User: The target is a putative 4-hydroxy-4-methyl-2-oxoglutarate aldolase from Aurantimonas endophytica.

Target sequence: MGFTIHPRRGGIDPVWIERFKVLPVSTISDSMERLHGVGMPLRAMHGGGRMVGTAFTVKTRPGDNLIVHKALDLAAPGEVVVVDAGGEQENAIIGELMAAYAEQRGLAGIVIFGAIRDSAELARGTFPVFATGVTHRGPYKDGPGVINIPIAVAGLPVSPGDLVCGDSDGLLAITPAALEDVHDRAAQKLAAEQQMMLAIRAGTDDRSWIDRALEAAGCDYRDA

Starting minibinder: MKKKKKNYLLLLQNRPNDGDKETSVTIFPGVDRKEFEEKKEEELEEAEEDGYEVELLVEIDEDDNDTPVFMYLLTKGNKSSLLFFIFGPEKD

Here is the predicted structure of the unmutated complex.
């Protein structure tokens, strides 16, 4: 029935943006027990790089972008505009001009559960754009659309104010209440992986756990 | 009592937009724990003098661990990097 705009959720302490920028999505995902991310079908459409920012959410009729234009005006610098356009692949929700406007406004990126256009131009830049497809067809501007409600994009639930992290391995959303726990576990895992990598490269890694696990599982060694 | 000599590894890790992480590694062979701590402090002071904010994110330094790891977040403007100080492995 038309258009509804809910108020922005407040941001998180900006320090969390910097803390998550240094963590790969795959490491964060492991620390969330792999339950809260999506790799496919959302893919980076820009020339690489990671996206970290708080969600400004949009739900729009598939193939329609009028409310998305308004969302790019309303989102604050450092936010990510996250659009549920129903995953529809026939009409592009954004292209190069809307991405350029978002970048000029200091937004941290755009996520489209749906199609985009101008993919070659976006791929040459560094402004983060994630989408599920590409088409040449332009959008409708009829609505309906809603700003700042809980949405889902490719099965990933995203609420206004969640921290959104993206890189070439995929996309995550983390509630503000979970930021410290997720960050601490992911950082610990990353540091331990460096420790293990050094042992592997030096040839001193302790592999005895393999034999212990096999013994515990009842492995029957046949030699002799 | 004989001092334990190990490699001191300094790793700077960036995660740039072009897909692959960039890691540089500097190795100082034959240091003891005191020398390691002194070199670590010097590097942190240099980073701060260069305008970086420095935050310890993780310290792995348990009684039975022969390879302590310190992982710091470095920030300057909109750039973020990880700086690792690693004491080990043992020299041959």
């Amino acid at each position: 029935m038309g258009f509804t705009i809910h108020p922005r959720r407040g941001g998180i302490d900006p320090v969390w943006i910097e803390r998550f920028k240094v963590l790969p999505v795959s490491t964060i995902s492991d620390s969330m027990e792999r339950l809260h991310g999506v790799g496919m079908p959302l893919r980076a459409m820009h020339g690489g790089g990671r996206m970290v920012g708080t969600a400004f959410t949009v739900k729009t009729r598939p193939g329609d972008n009028l409310i998305v234009h308004k969302a790019l005006d309303l989102a604050a610098p450092g936010e990510v505009v996250v659009v549920d356009a129903g995953g529809e692949q026939e009409n592009a929700i954004i292209g190069e001009l809307m991405a350029a406007y978002a970048e000029q406004r200091g937004l941290a990126g755009i996520v489209i559960f749906g199609a985009i256009r101008d993919s070659a131009e976006l791929a040459r830049g560094t402004f983060p754009v994630f989408a599920t497809g590409v088409t040449h067809r332009g959008p409708y501007k009829d609505g309906p659309g809603v700003i700042n409600i809980p949405i889902a994009v490719a099965g990933l639930p995203v609420s206004p104010g969640d921290l959104v992290c993206g890189d070439s391995d995929g996309l995550l959303a983390i509630t503000p209440a979970a930021l410290e726990d997720v960050h601490d576990r992911a950082a610990q895992k990353l540091a331990a992986e460096q420790q293990m990598m050094l042992a592997i490269r030096a040839g001193t890694d302790d592999r005895s756990w393999i034999d212990r696990a096999l013994e515990a599982a009842g492995c029957d060694y046949r030699d002799a | 009592m004989k001092k334990k000599k190990k490699n001191y590894l300094l790793l700077l890790q960036n995660r740039p937009n072009d897909g692959d992480k960039e890691t540089s590694v500097t190795i100082f062979p034959g240091v003891d724990r005191k020398e390691f701590e002194e070199k670590k402090e010097e590097e942190l002071e240099e980073a701060e003098e260069d305008g970086y904010e420095v935050e310890l994110l993780v310290e792995i330094d348990e009684d039975d661990n022969d390879t302590p790891v310190f992982m710091y977040l470095l920030t300057k403007g909109n750039k973020s990097s990880l700086l690792f100080f690693i004491f080990g492995p043992e020299k041959d």

Advisor: All structures and binding outcomes here are computed predictions, not measurements.

User: What happens with Q to N at position 13 and M to L at position 71 of the binder?

Advisor: The pair is expected to hurt. M71, on strand 4, rests against the target's helical A187, L190 and A191, while the shorter, branched leucine reaches only A191. Position 13 makes no lasting contact either way.

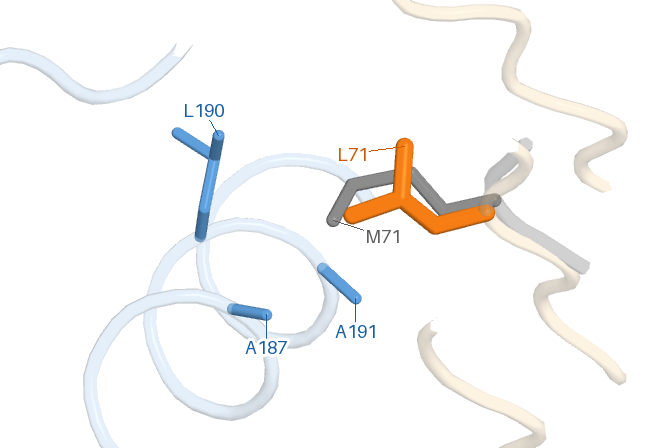
M to L at position 71, old side chain gray and new orange, with target A187, L190 and A191 in blue. Each close-up shows one of several predicted models, with close polar atoms joined by dashes; a bond that most other predictions lack is treated as absent in the text.

User: And L to E at position 82?

Advisor: This is expected to hurt badly. L82, on strand 5, sits against target V22, and with glutamate no reliable binding pose emerges. Burying a charge against valine is probably too costly.

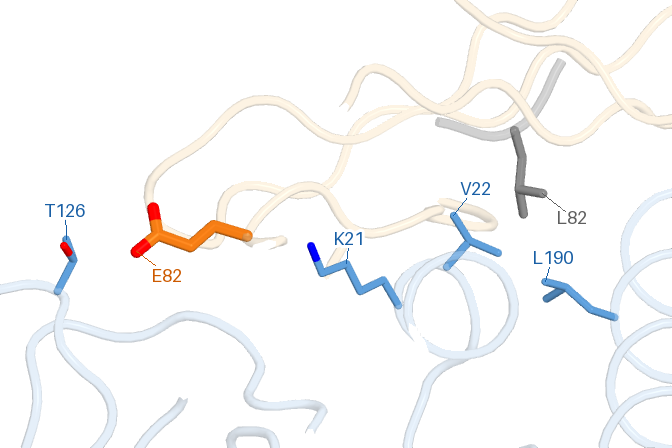
L to E at position 82, overlaid on the earlier pose, with target K21, V22, T126 and L190.

User: What about N to K at position 65 with M to L at position 71?

Advisor: It is expected to hurt. Loop residue 65 stops grazing target Q195, and L71 again gives up target A187 and L190. Losing methionine is the common suspect, though that mutation never appears alone.

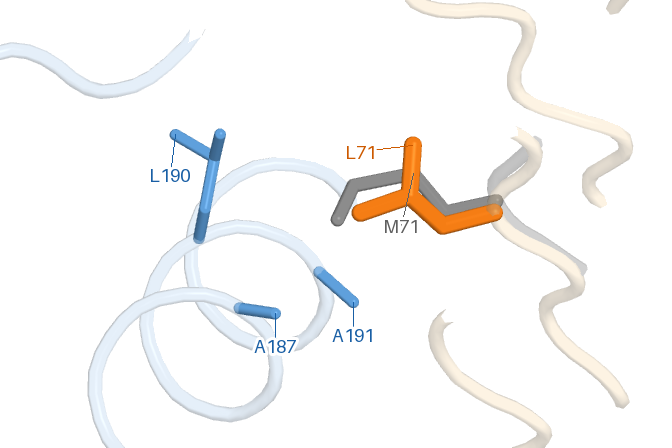
M to L at position 71, with target A187, L190 and A191.

User: How about L to Q at position 9 and T to V at position 67?

Advisor: Little change is expected. In its loop, V67 keeps the backbone hydrogen bond to target Q195 and adds packing there. Q9 merely brushes target L198, whereas L9 has no stable partner.

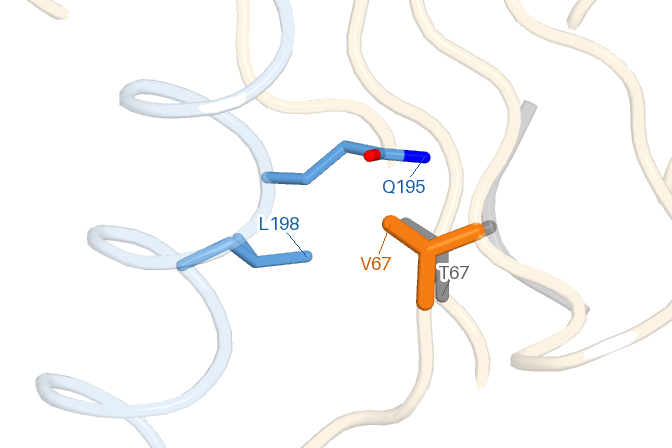
T to V at position 67, with target Q195 and L198.

User: L to R at position 11, with S to L at position 80?

Advisor: The expected effect is neutral, so the start remains the running best. On strand 5, position 80 trades a hydrogen bond with target E18 for packing against target E18 and K21. Position 11 loses a faint touch on target Q194. Contacts gained elsewhere bring no net benefit.

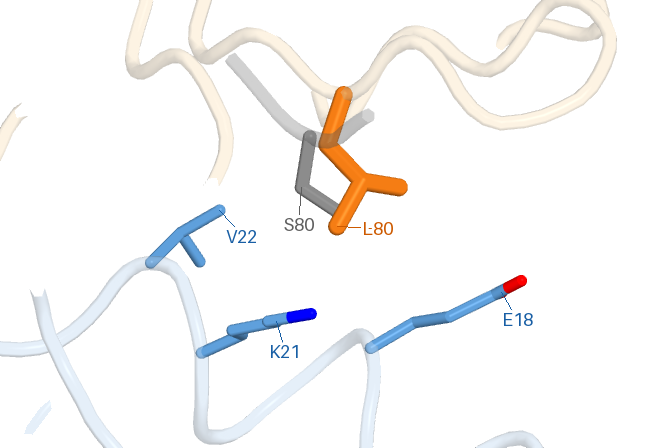
S to L at position 80, with target E18, K21 and V22.

User: What do P to F at position 16 and T to L at position 67 do?

Advisor: They are expected to help, and this variant becomes the running best. On strand 1, proline only skims target G49, whereas phenylalanine lies against target K21, V22 and R50. L67 keeps its backbone bond and adds packing on target Q195 and L198, while binder G19 gains a backbone hydrogen bond with target R50. Either larger side chain could contribute by covering nonpolar surface.

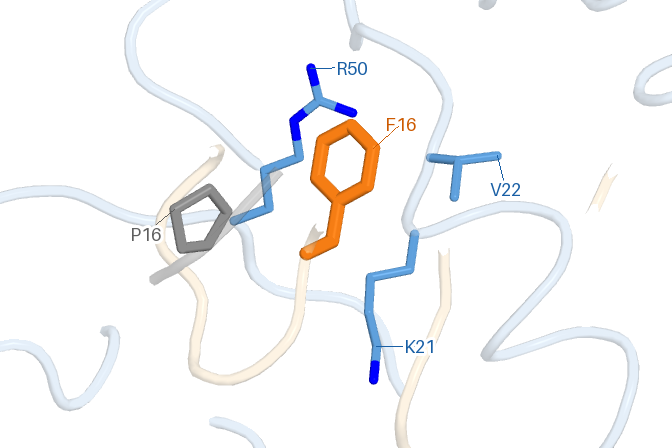
P to F at position 16, the old binder overlaid on the new pose, with target K21, V22 and R50.

User: And L to F at position 82?

Advisor: That is expected to hurt severely. Leucine fits against target V22, but with phenylalanine the binder cannot be placed confidently. The ring is presumably too bulky, so being nonpolar is not enough here.

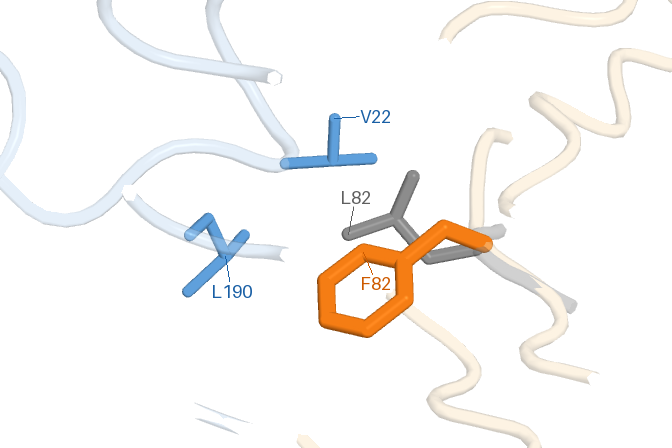
L to F at position 82, with target V22 and L190.

User: What about L to Y at position 57 and L to I at position 67?

Advisor: Together they are expected to hurt. On strand 3, Y57 retains contact with target H183 and adds packing and a hydrogen bond to target R19. However, I67 keeps only its backbone bond, binder T75 leaves target E18, and binder K21 comes near the similarly positive target R50. Those costs may outweigh the gains.

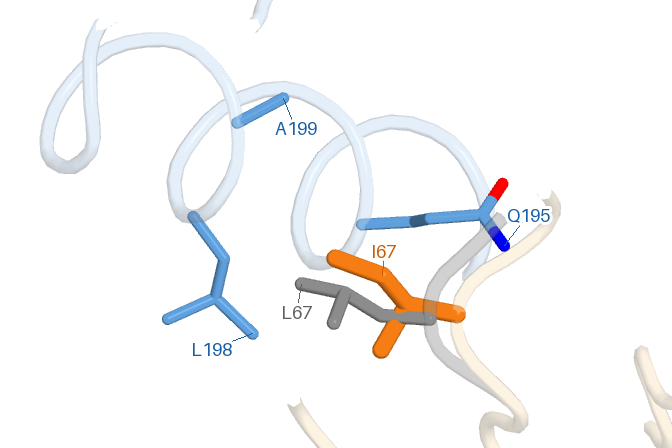
L to I at position 67, with target Q195, L198 and A199.

User: K to E at binder position 21, with V to A at position 58?

Advisor: This variant is expected to help and takes over as the running best. On strand 2, the lysine has no steady partner, while glutamate packs against target R50 and forms a salt bridge, plausibly a useful charge match. A58 still meets target A187 and Q188 but releases A191, which binder V69 picks up. Binder G19 loses its backbone bond. The two mutations' effects cannot be separated.

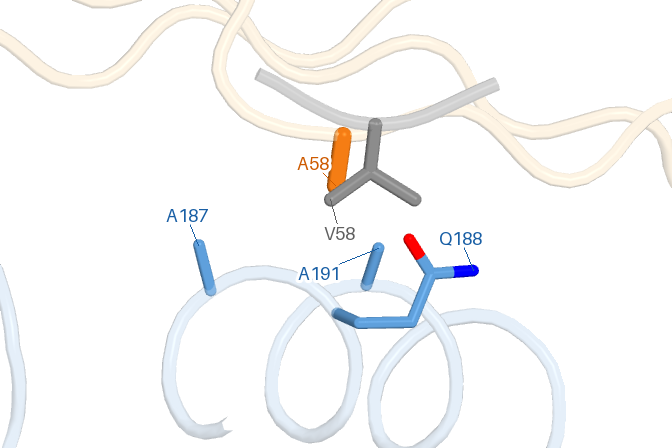
V to A at position 58, with target A187, Q188 and A191.

User: How do L to I at position 57 and L to V at position 67 fare?

Advisor: They are expected to make no real difference, and neither is kept. I57 firms up light contacts with target H183 and A187, while V67 holds the backbone bond but sheds packing on target Q195 and L198. Gain and loss may cancel.

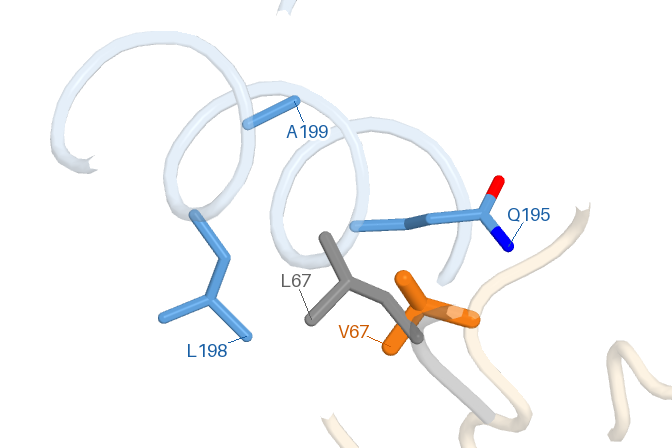
L to V at position 67, with target Q195, L198 and A199.

User: And E to N at position 59 with S to G at position 80?

Advisor: Expect these to hurt greatly. Position 59 keeps its backbone hydrogen bond to target Q188, but G80 loses serine's bond to target E18, and binder E21 stops packing against target R50. Flexible glycine may also loosen the strand.

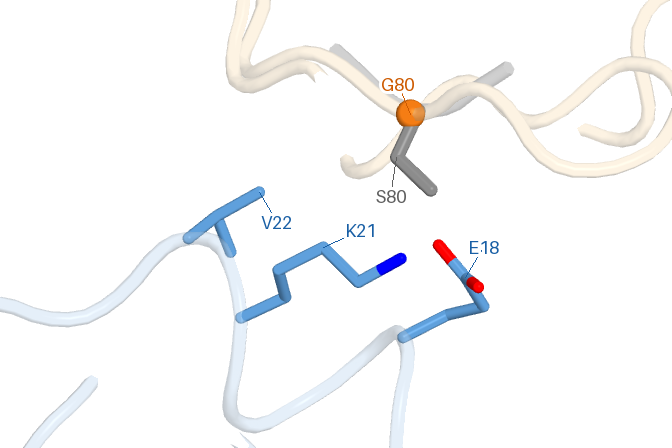
S to G at position 80, with target E18, K21 and V22.

User: What about S to I at position 80?

Advisor: It is expected to help, and joins the running best. The hydrogen bond to target E18 gives way to packing against target E18 and K21, probably along their hydrocarbon stems. Leucine reaches the same residues in the earlier neutral variant; perhaps beta-branched isoleucine suits the strand better, or the accompanying R11 masks a gain there.

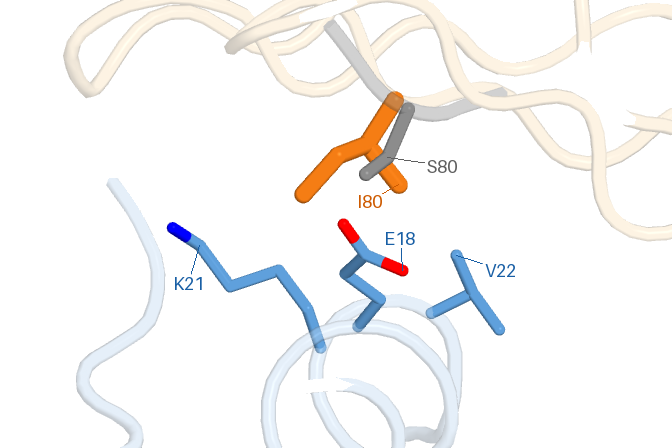
S to I at position 80, with target E18, K21 and V22.

User: I to D at position 80, with F to N at position 84?

Advisor: The combination is expected to hurt sharply, leaving no trustworthy pose. I80 covers target E18 and K21, and F84 covers target L190 and Q194. Short polar replacements likely strip this packing from strand 5, and aspartate may repel target E18.

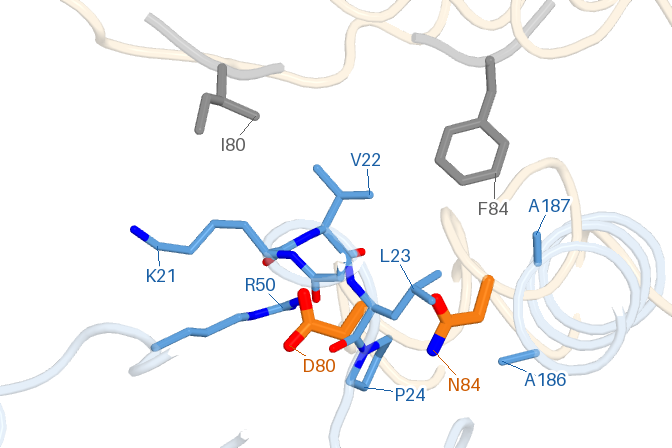
I to D at position 80 and F to N at position 84, overlaid on the earlier pose, with target residues including K21, V22, R50 and A187.

User: How about F to M at position 16 and E to D at position 59?

Advisor: These are expected to hurt, though the contacts do not show why. M16 still meets target V22 and R50, D59 keeps the backbone bond to target Q188, and binder I60 even gains contact with target Q195.

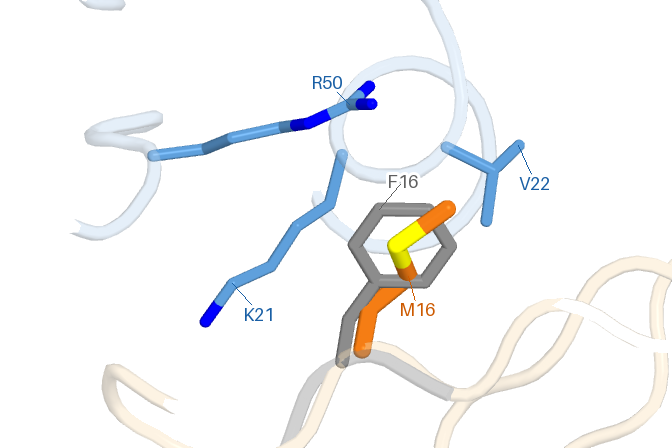
F to M at position 16, with target K21, V22 and R50.

User: And I to V at position 60 with L to A at position 82?

Advisor: The pair is expected to help, giving a new running best. On strand 3, V60 adds target Q188 to A191 and A192, and A82 still reaches target V22. Binder L57 gains packing on target H183, as do binder V69 and I86 on target Q194. Binder E59 and N65 lose hydrogen bonds, and L67 stops packing against target Q195. Smaller side chains may let the sheet settle better, but neither mutation can be credited alone.

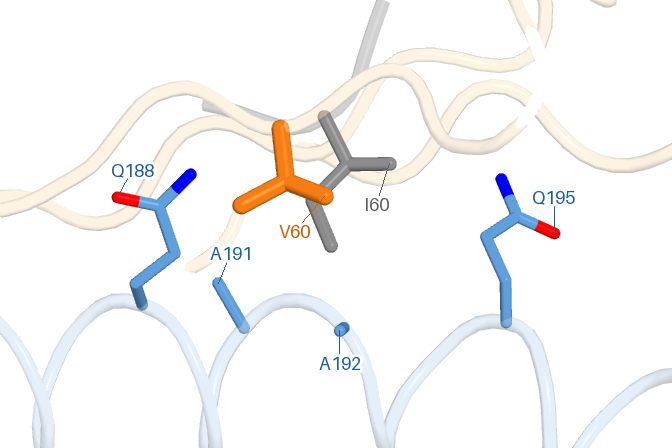
I to V at position 60, with target Q188, A191, A192 and Q195.

User: Which design is best overall, and what does this target want?

Advisor: That last variant, predicted to be far better than the start, with a confidently modelled interface: MKKKKKNYLLLLQNRFNDGDEETSVTIFPGVDRKEFEEKKEEELEEAEEDGYEVELLAEVDEDDNDLPVFMYLLTKGNKISALFFIFGPEKD

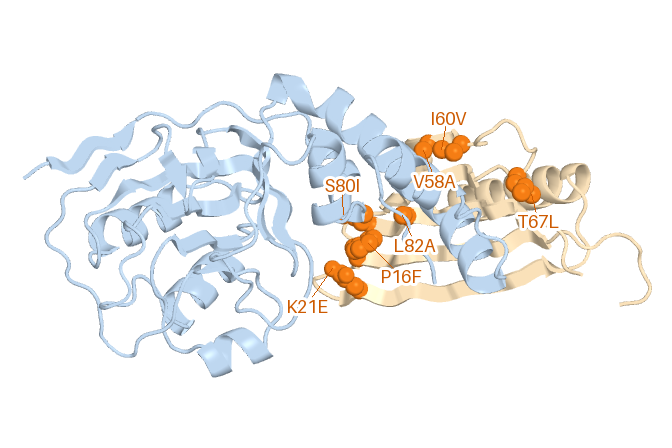
The final complex, target pale blue and binder pale orange, with side chains that differ from the start as orange spheres.

The predictions favor a largely nonpolar sheet face against the target's helices. Binder A58, V60, V69, M71 and F84 cover the target stretch from A187 to Q195, while L73, I80 and A82 cover target E18 to V22. The favored combination has small side chains at 58, 60 and 82, methionine at 71, and aromatic rings at 16 and 84, although only isoleucine at 80 shows a gain in isolation.

Acidic binder residues E21 and E55 pair with target R50 and R19, respectively. Position 67 bonds to target Q195 through its backbone with every side chain tried.

The predictions argue most clearly against glutamate or a bulky ring at 82. On the weaker evidence of paired mutations, they also disfavor glycine or aspartate at 80, leucine at 71, and removing the rings at 16 or 84.